Biochemist: The site on this Agenet domain-containing protein from Solanaceae mixes greasy and aromatic side chains with charges and exposed backbone, across a helix, strands and a loop. How does a helical minibinder cover the oily parts while satisfying the polar ones?

The target is: MASINVTEMNSVQLHQSRMAMLSESIKSIAFKKQQITKEYEKGDEVEVASQELGFIGSYYAATIICSTGDDYYRIKYKTLLTDDESEPLEDVFSATELRPVPPHQHEKIPENGFRLYDMVDVFDNDGWWFGFISARVGDEYYVYFPTTADNIAYPPHVLRSHQEWSNGKWVFLPRQ

The starting binder, of 75 residues, is: MTAAERFMQRHGVDLDGFSDDDRERYEKLREQQAEAKERYQEAKDNSDDRAEQFEALEEHARQLAELYDFLAARR

Structural biologist: We can compare each round of mutation with the incumbent, the best design so far. Every structure and effect here comes from computational prediction, without measurement.

Biochemist: What happens with binder Arg6 to Ile, in the first helix?

Structural biologist: The modelled interface deteriorates. Arg6 only grazes target Asn151, and the variant cannot be placed reliably, so the contacts don't explain the loss.

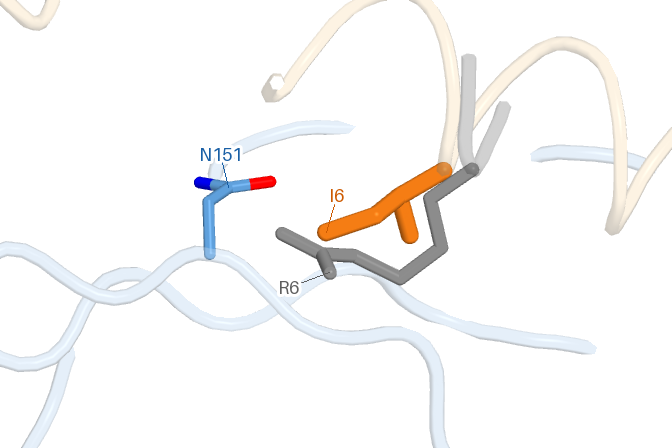
Arg6 to Ile, overlaid on the earlier pose near target Asn151, with the old side chain gray, the new orange and target residues blue. Throughout, dashed lines are the polar contacts of just the one model drawn; the text follows the consensus of the predictions, so the two can differ.

Biochemist: And its neighbour, Phe7 to His?

Structural biologist: A large predicted loss. Phe7 rests against target Val137 and Tyr142, while histidine yields no trustworthy pose. Its smaller, more polar ring probably suits that hydrophobic patch poorly.

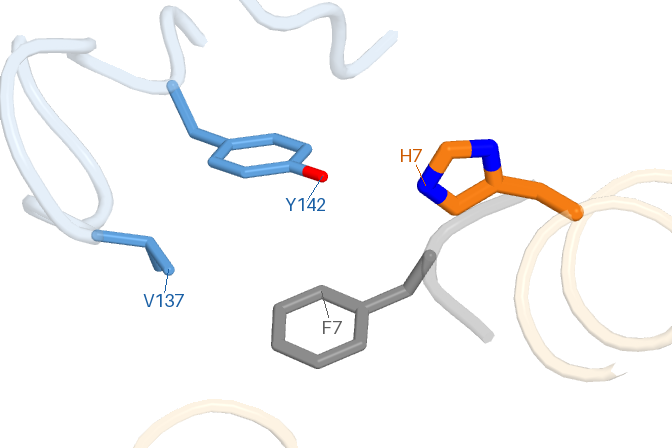
Phe7 to His, overlaid on the earlier pose beside target Val137 and Tyr142.

Biochemist: What about Leu57 to Met, in the third helix?

Structural biologist: It comes out far ahead in the prediction and becomes the incumbent. Methionine keeps leucine's contacts with target Ile26, Tyr144 and Pro146 and also reaches Phe132, although binder Gln41 and Lys44 lose some packing. A flexible, unbranched chain may fit better where the target's helix and strands meet.

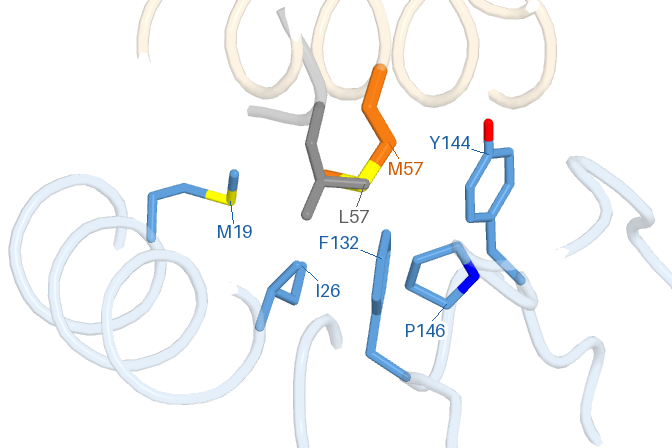
Leu57 to Met among target Met19, Ile26, Phe132, Tyr144 and Pro146.

Biochemist: Suppose Tyr40 to Phe, Phe54 to Arg and Tyr68 to Phe come together?

Structural biologist: That is a much poorer predicted binder, with no dependable placement. In the incumbent, second-helix Tyr40 hydrogen-bonds to the backbone of target Pro146. In the third helix, Phe54 covers target Met19, Ser23 and Ile26, while binder Tyr68 meets target Tyr142. The mutations remove hydroxyls and add a charge, but this round cannot apportion blame.

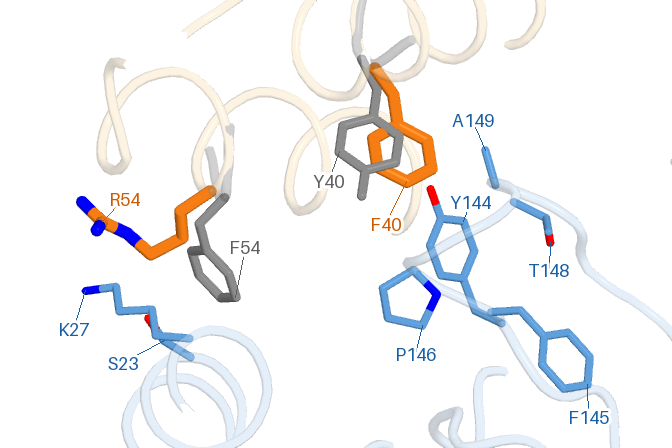
Tyr40 to Phe and Phe54 to Arg, overlaid on the earlier pose near target Ser23, Lys27, Tyr144 and Pro146.

Biochemist: How does His60 to Ile fare, in the third helix?

Structural biologist: It is predicted to weaken binding sharply. His60 hydrogen-bonds to target Tyr144 and lies against both it and Ala149. The variant's pose is uncertain, but isoleucine offers neither that bond nor a flat ring, which may explain the loss.

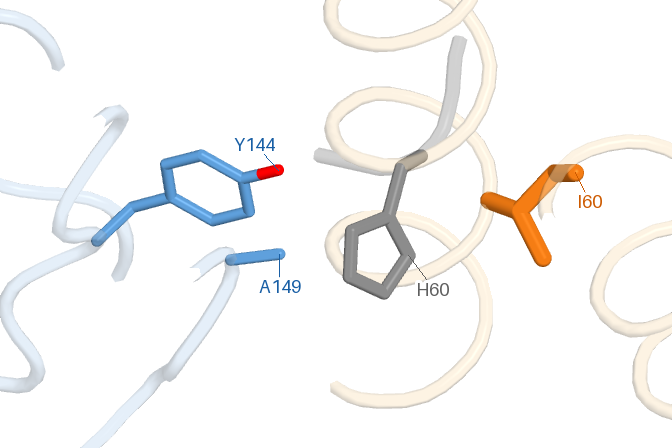
His60 to Ile, overlaid on the earlier pose beside target Tyr144 and Ala149.

Biochemist: And Met57 to Glu?

Structural biologist: The modelled interface deteriorates badly, leaving no credible pose. Methionine sits among target Ile26, Phe132, Tyr144 and Pro146, where a carboxylate would probably shed water with little compensation.

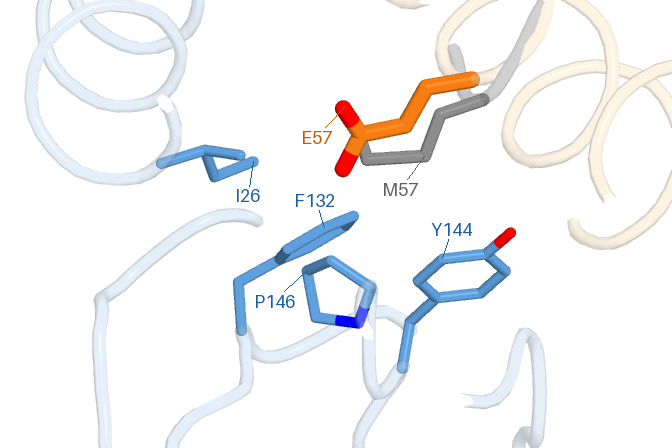
Met57 to Glu, overlaid on the earlier pose among target Ile26, Phe132, Tyr144 and Pro146.

Biochemist: What does Arg50 to Phe do, earlier in that helix?

Structural biologist: It brings a predicted gain and is kept. Arginine meets only target Phe31, whereas phenylalanine also lies along Ser23, Ile26 and Lys27 of the target helix. The ring seems to cover that nonpolar surface more fully. Binder Lys44 also gains a hydrogen bond to the backbone of target Pro146.

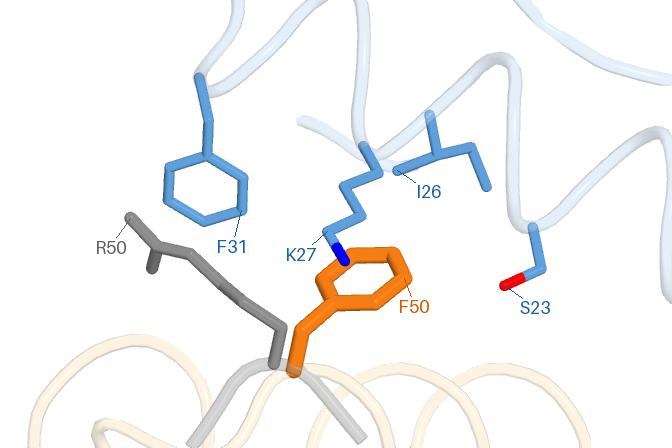
Arg50 to Phe beside target Ser23, Ile26, Lys27 and Phe31.

Biochemist: How about Arg6 to Tyr, Lys44 to Leu and Ala61 to Leu together?

Structural biologist: The modelled interface improves, and all three carry forward. Where arginine made little contact, Tyr6 nestles against target Tyr142 and Ile152 and hydrogen-bonds to the backbone of Ala153. In the binder's third helix, Leu61 brings more hydrophobic bulk to alanine's partners, target Phe132 and Tyr144. In the second, Leu44 gives up lysine's backbone hydrogen bonding at target Pro146 and Thr147, and some contacts elsewhere go too. No single mutation can take the credit.

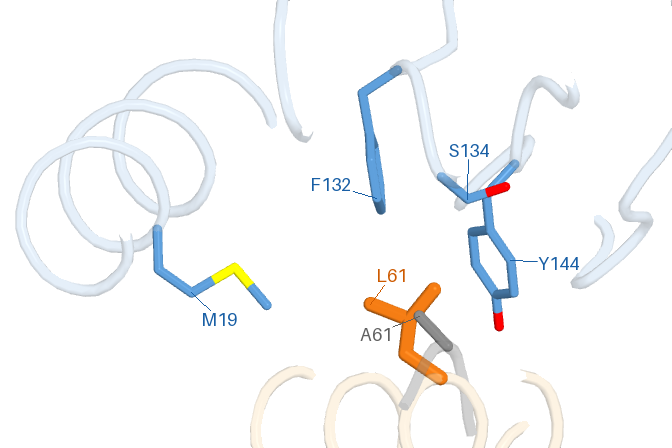
Ala61 to Leu near target Met19, Phe132, Ser134 and Tyr144.

Biochemist: What of His60 to Gln?

Structural biologist: It comes out behind in the prediction. Glutamine keeps the hydrogen bond to target Tyr144 and trades packing against Ala149 for a bond to its backbone, while binder Tyr40 loses contact with target Tyr144. Hydrogen bonding alone seems insufficient, so histidine's ring shape probably matters too.

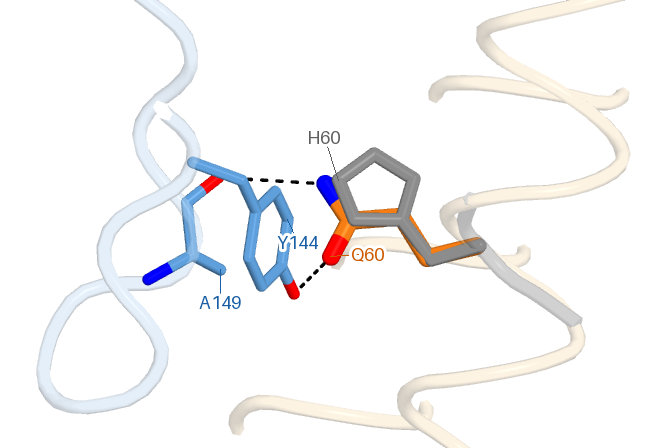
His60 to Gln beside target Tyr144 and Ala149.

Biochemist: And Phe54 to Asn?

Structural biologist: A predicted loss. Asparagine hydrogen-bonds to the backbone of target Ser23 but abandons Met19 and Ile26, and binder Phe50 loses part of its packing. New polar contacts apparently cannot replace the hydrophobic cover.

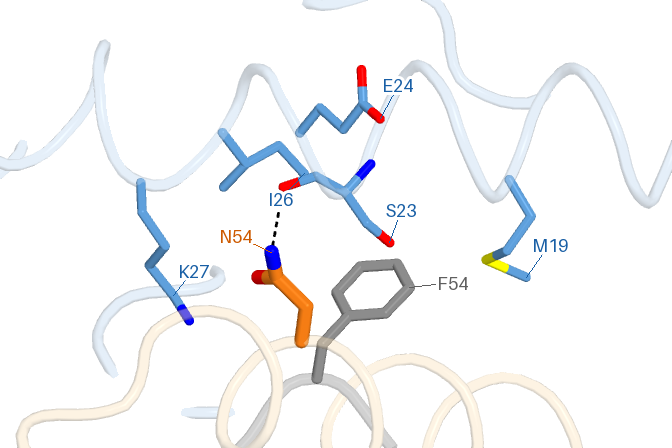
Phe54 to Asn near target Met19, Ser23, Ile26 and Lys27.

Biochemist: What follows from Gln41 to Met, in the second helix?

Structural biologist: The prediction is about level, so Gln41 stays. A hydrogen bond to the backbone of target Thr148 becomes packing against that residue, apparently an even trade.

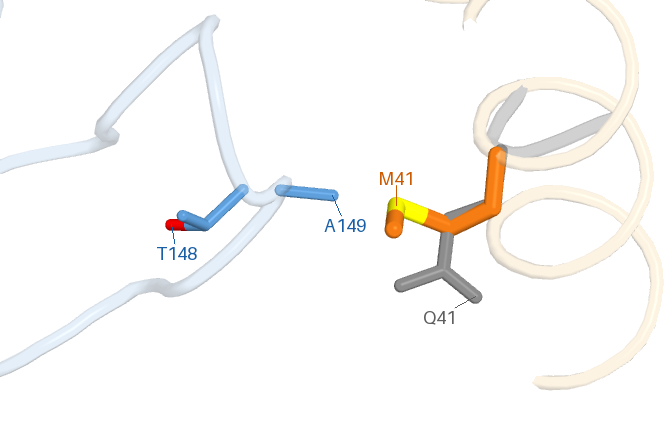
Gln41 to Met beside target Thr148 and Ala149.

Biochemist: And Tyr68 to Phe alone?

Structural biologist: The modelled interface is essentially unchanged, and the incumbent stands. Either ring leans on target Tyr142, suggesting that the hydroxyl is dispensable here.

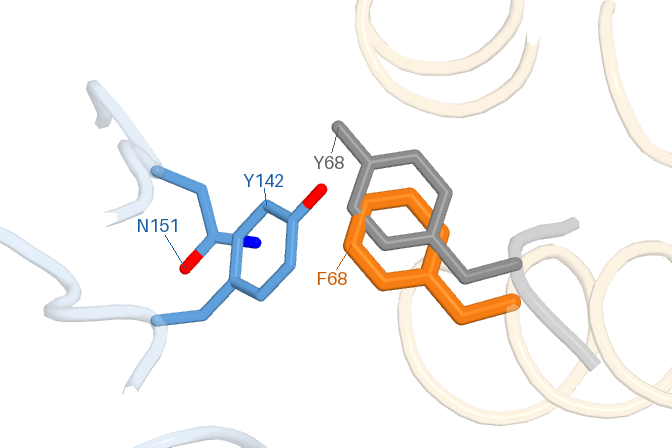
Tyr68 to Phe near target Tyr142 and Asn151.

Biochemist: What about Phe54 to Arg alone?

Structural biologist: It is a poorer predicted binder. Arginine touches target Ala20 and Ser23 but loses Met19 and Ile26, and binder Phe50 also parts from target Ile26. As with asparagine, a polar group seems ill suited to this greasy stretch.

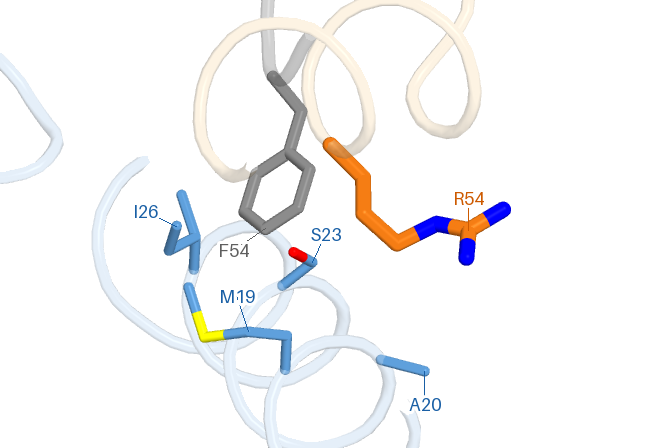
Phe54 to Arg among target Met19, Ala20, Ser23 and Ile26.

Biochemist: How does Asp69 to Met do, late in the third helix?

Structural biologist: It falls behind in the prediction. Neither side chain makes a persistent contact with the target, so the interface offers no explanation.

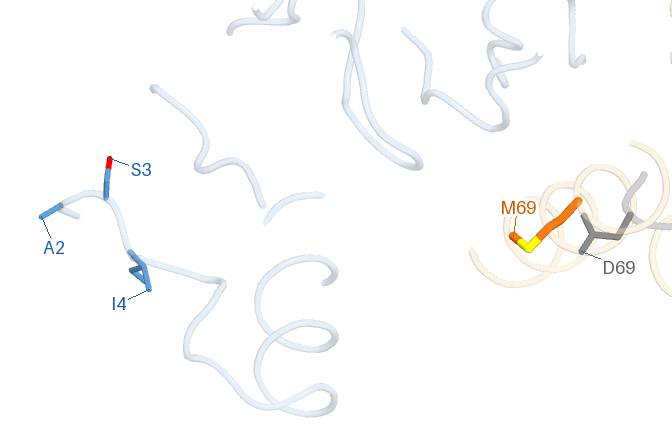
Asp69 to Met, with target Ala2, Ser3 and Ile4.

Biochemist: And Phe7 to Met?

Structural biologist: Binding is predicted to weaken. Methionine loses the ring's contact with target Tyr142. Binder Tyr6 gains a hydrogen bond to that tyrosine but loses its packing and its bond to target Ala153. Phe7 may therefore also help seat its neighbour.

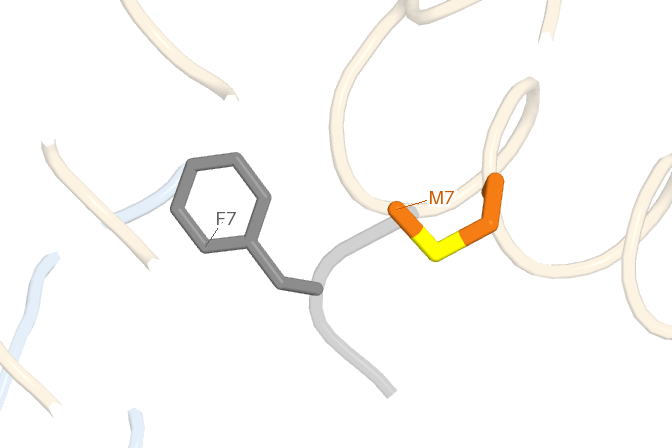
Phe7 to Met, with the old binder overlaid on the new pose and no target residue close enough to draw.

Biochemist: What happens with Met57 to Phe?

Structural biologist: The predicted loss is large, and no reliable pose emerges. Methionine fits among target Ile26, Phe132 and Tyr144, where a rigid ring may be too bulky. Since leucine also trails methionine, shape appears to matter alongside hydrophobicity.

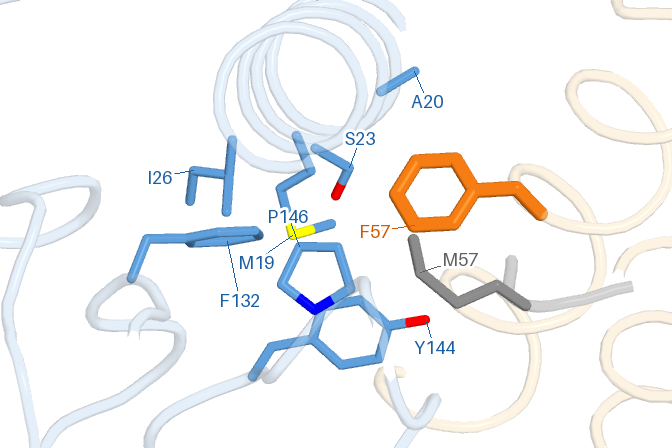
Met57 to Phe, overlaid on the earlier pose near target Met19, Ile26, Phe132 and Tyr144.

Biochemist: And Leu44 to Gln?

Structural biologist: The prediction hardly moves, so Leu44 stays. Leucine only brushes target Pro146 and Thr147, and glutamine's hydrogen bond to the Pro146 backbone brings no evident advantage.

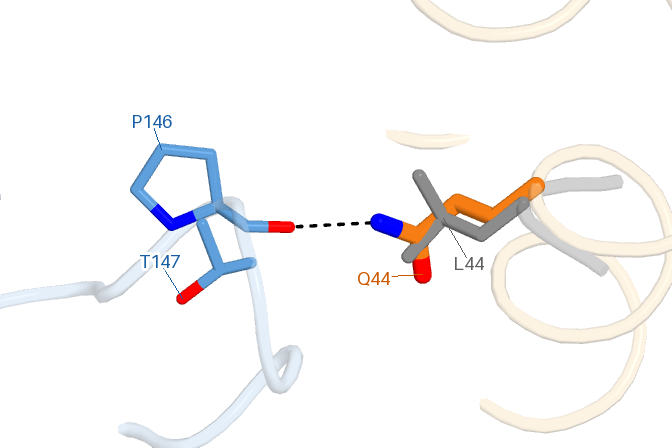
Leu44 to Gln beside target Pro146 and Thr147.

Biochemist: Which design is best overall?

Structural biologist: The one combining Arg6 to Tyr, Lys44 to Leu, Arg50 to Phe, Leu57 to Met and Ala61 to Leu. It is a far better predicted binder than the start, with a confidently modelled interface.

Its sequence is: MTAAEYFMQRHGVDLDGFSDDDRERYEKLREQQAEAKERYQEALDNSDDFAEQFEAMEEHLRQLAELYDFLAARR

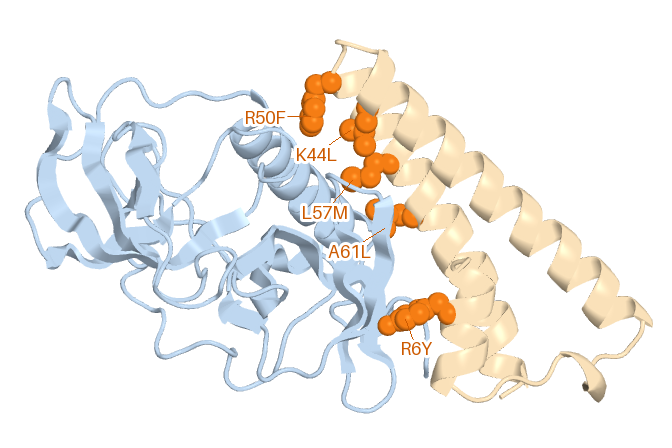
The whole final complex, with the target pale blue, the binder pale orange and side chains that differ from the start as orange spheres.

Biochemist: So what does this target want from a binder?

Structural biologist: The predictions favor flexible, nonpolar methionine at binder position 57, between target Ile26, Phe132 and Tyr144, and phenylalanines at binder positions 50 and 54 along the target helix. They favor binder His60, a hydrogen-bonding ring against target Tyr144, and binder Phe7 against target Tyr142.

The binder's Tyr6 and Leu61 fit this pattern of ring and hydrophobic packing, though they are supported only as part of a group. Its Tyr40 bonds to the target loop, and its Arg10 and Lys37 form salt bridges with target Glu140 and Asp150, but none is tested alone. Binder positions 41, 44 and 68 tolerate the alternatives tried singly.

In the binder, the predictions argue against glutamate or a bulky ring at 57, polar or charged residues at 54, and replacing Phe7 or His60. Isoleucine at 6 and methionine at 69 are also disfavored, for reasons the contacts leave open.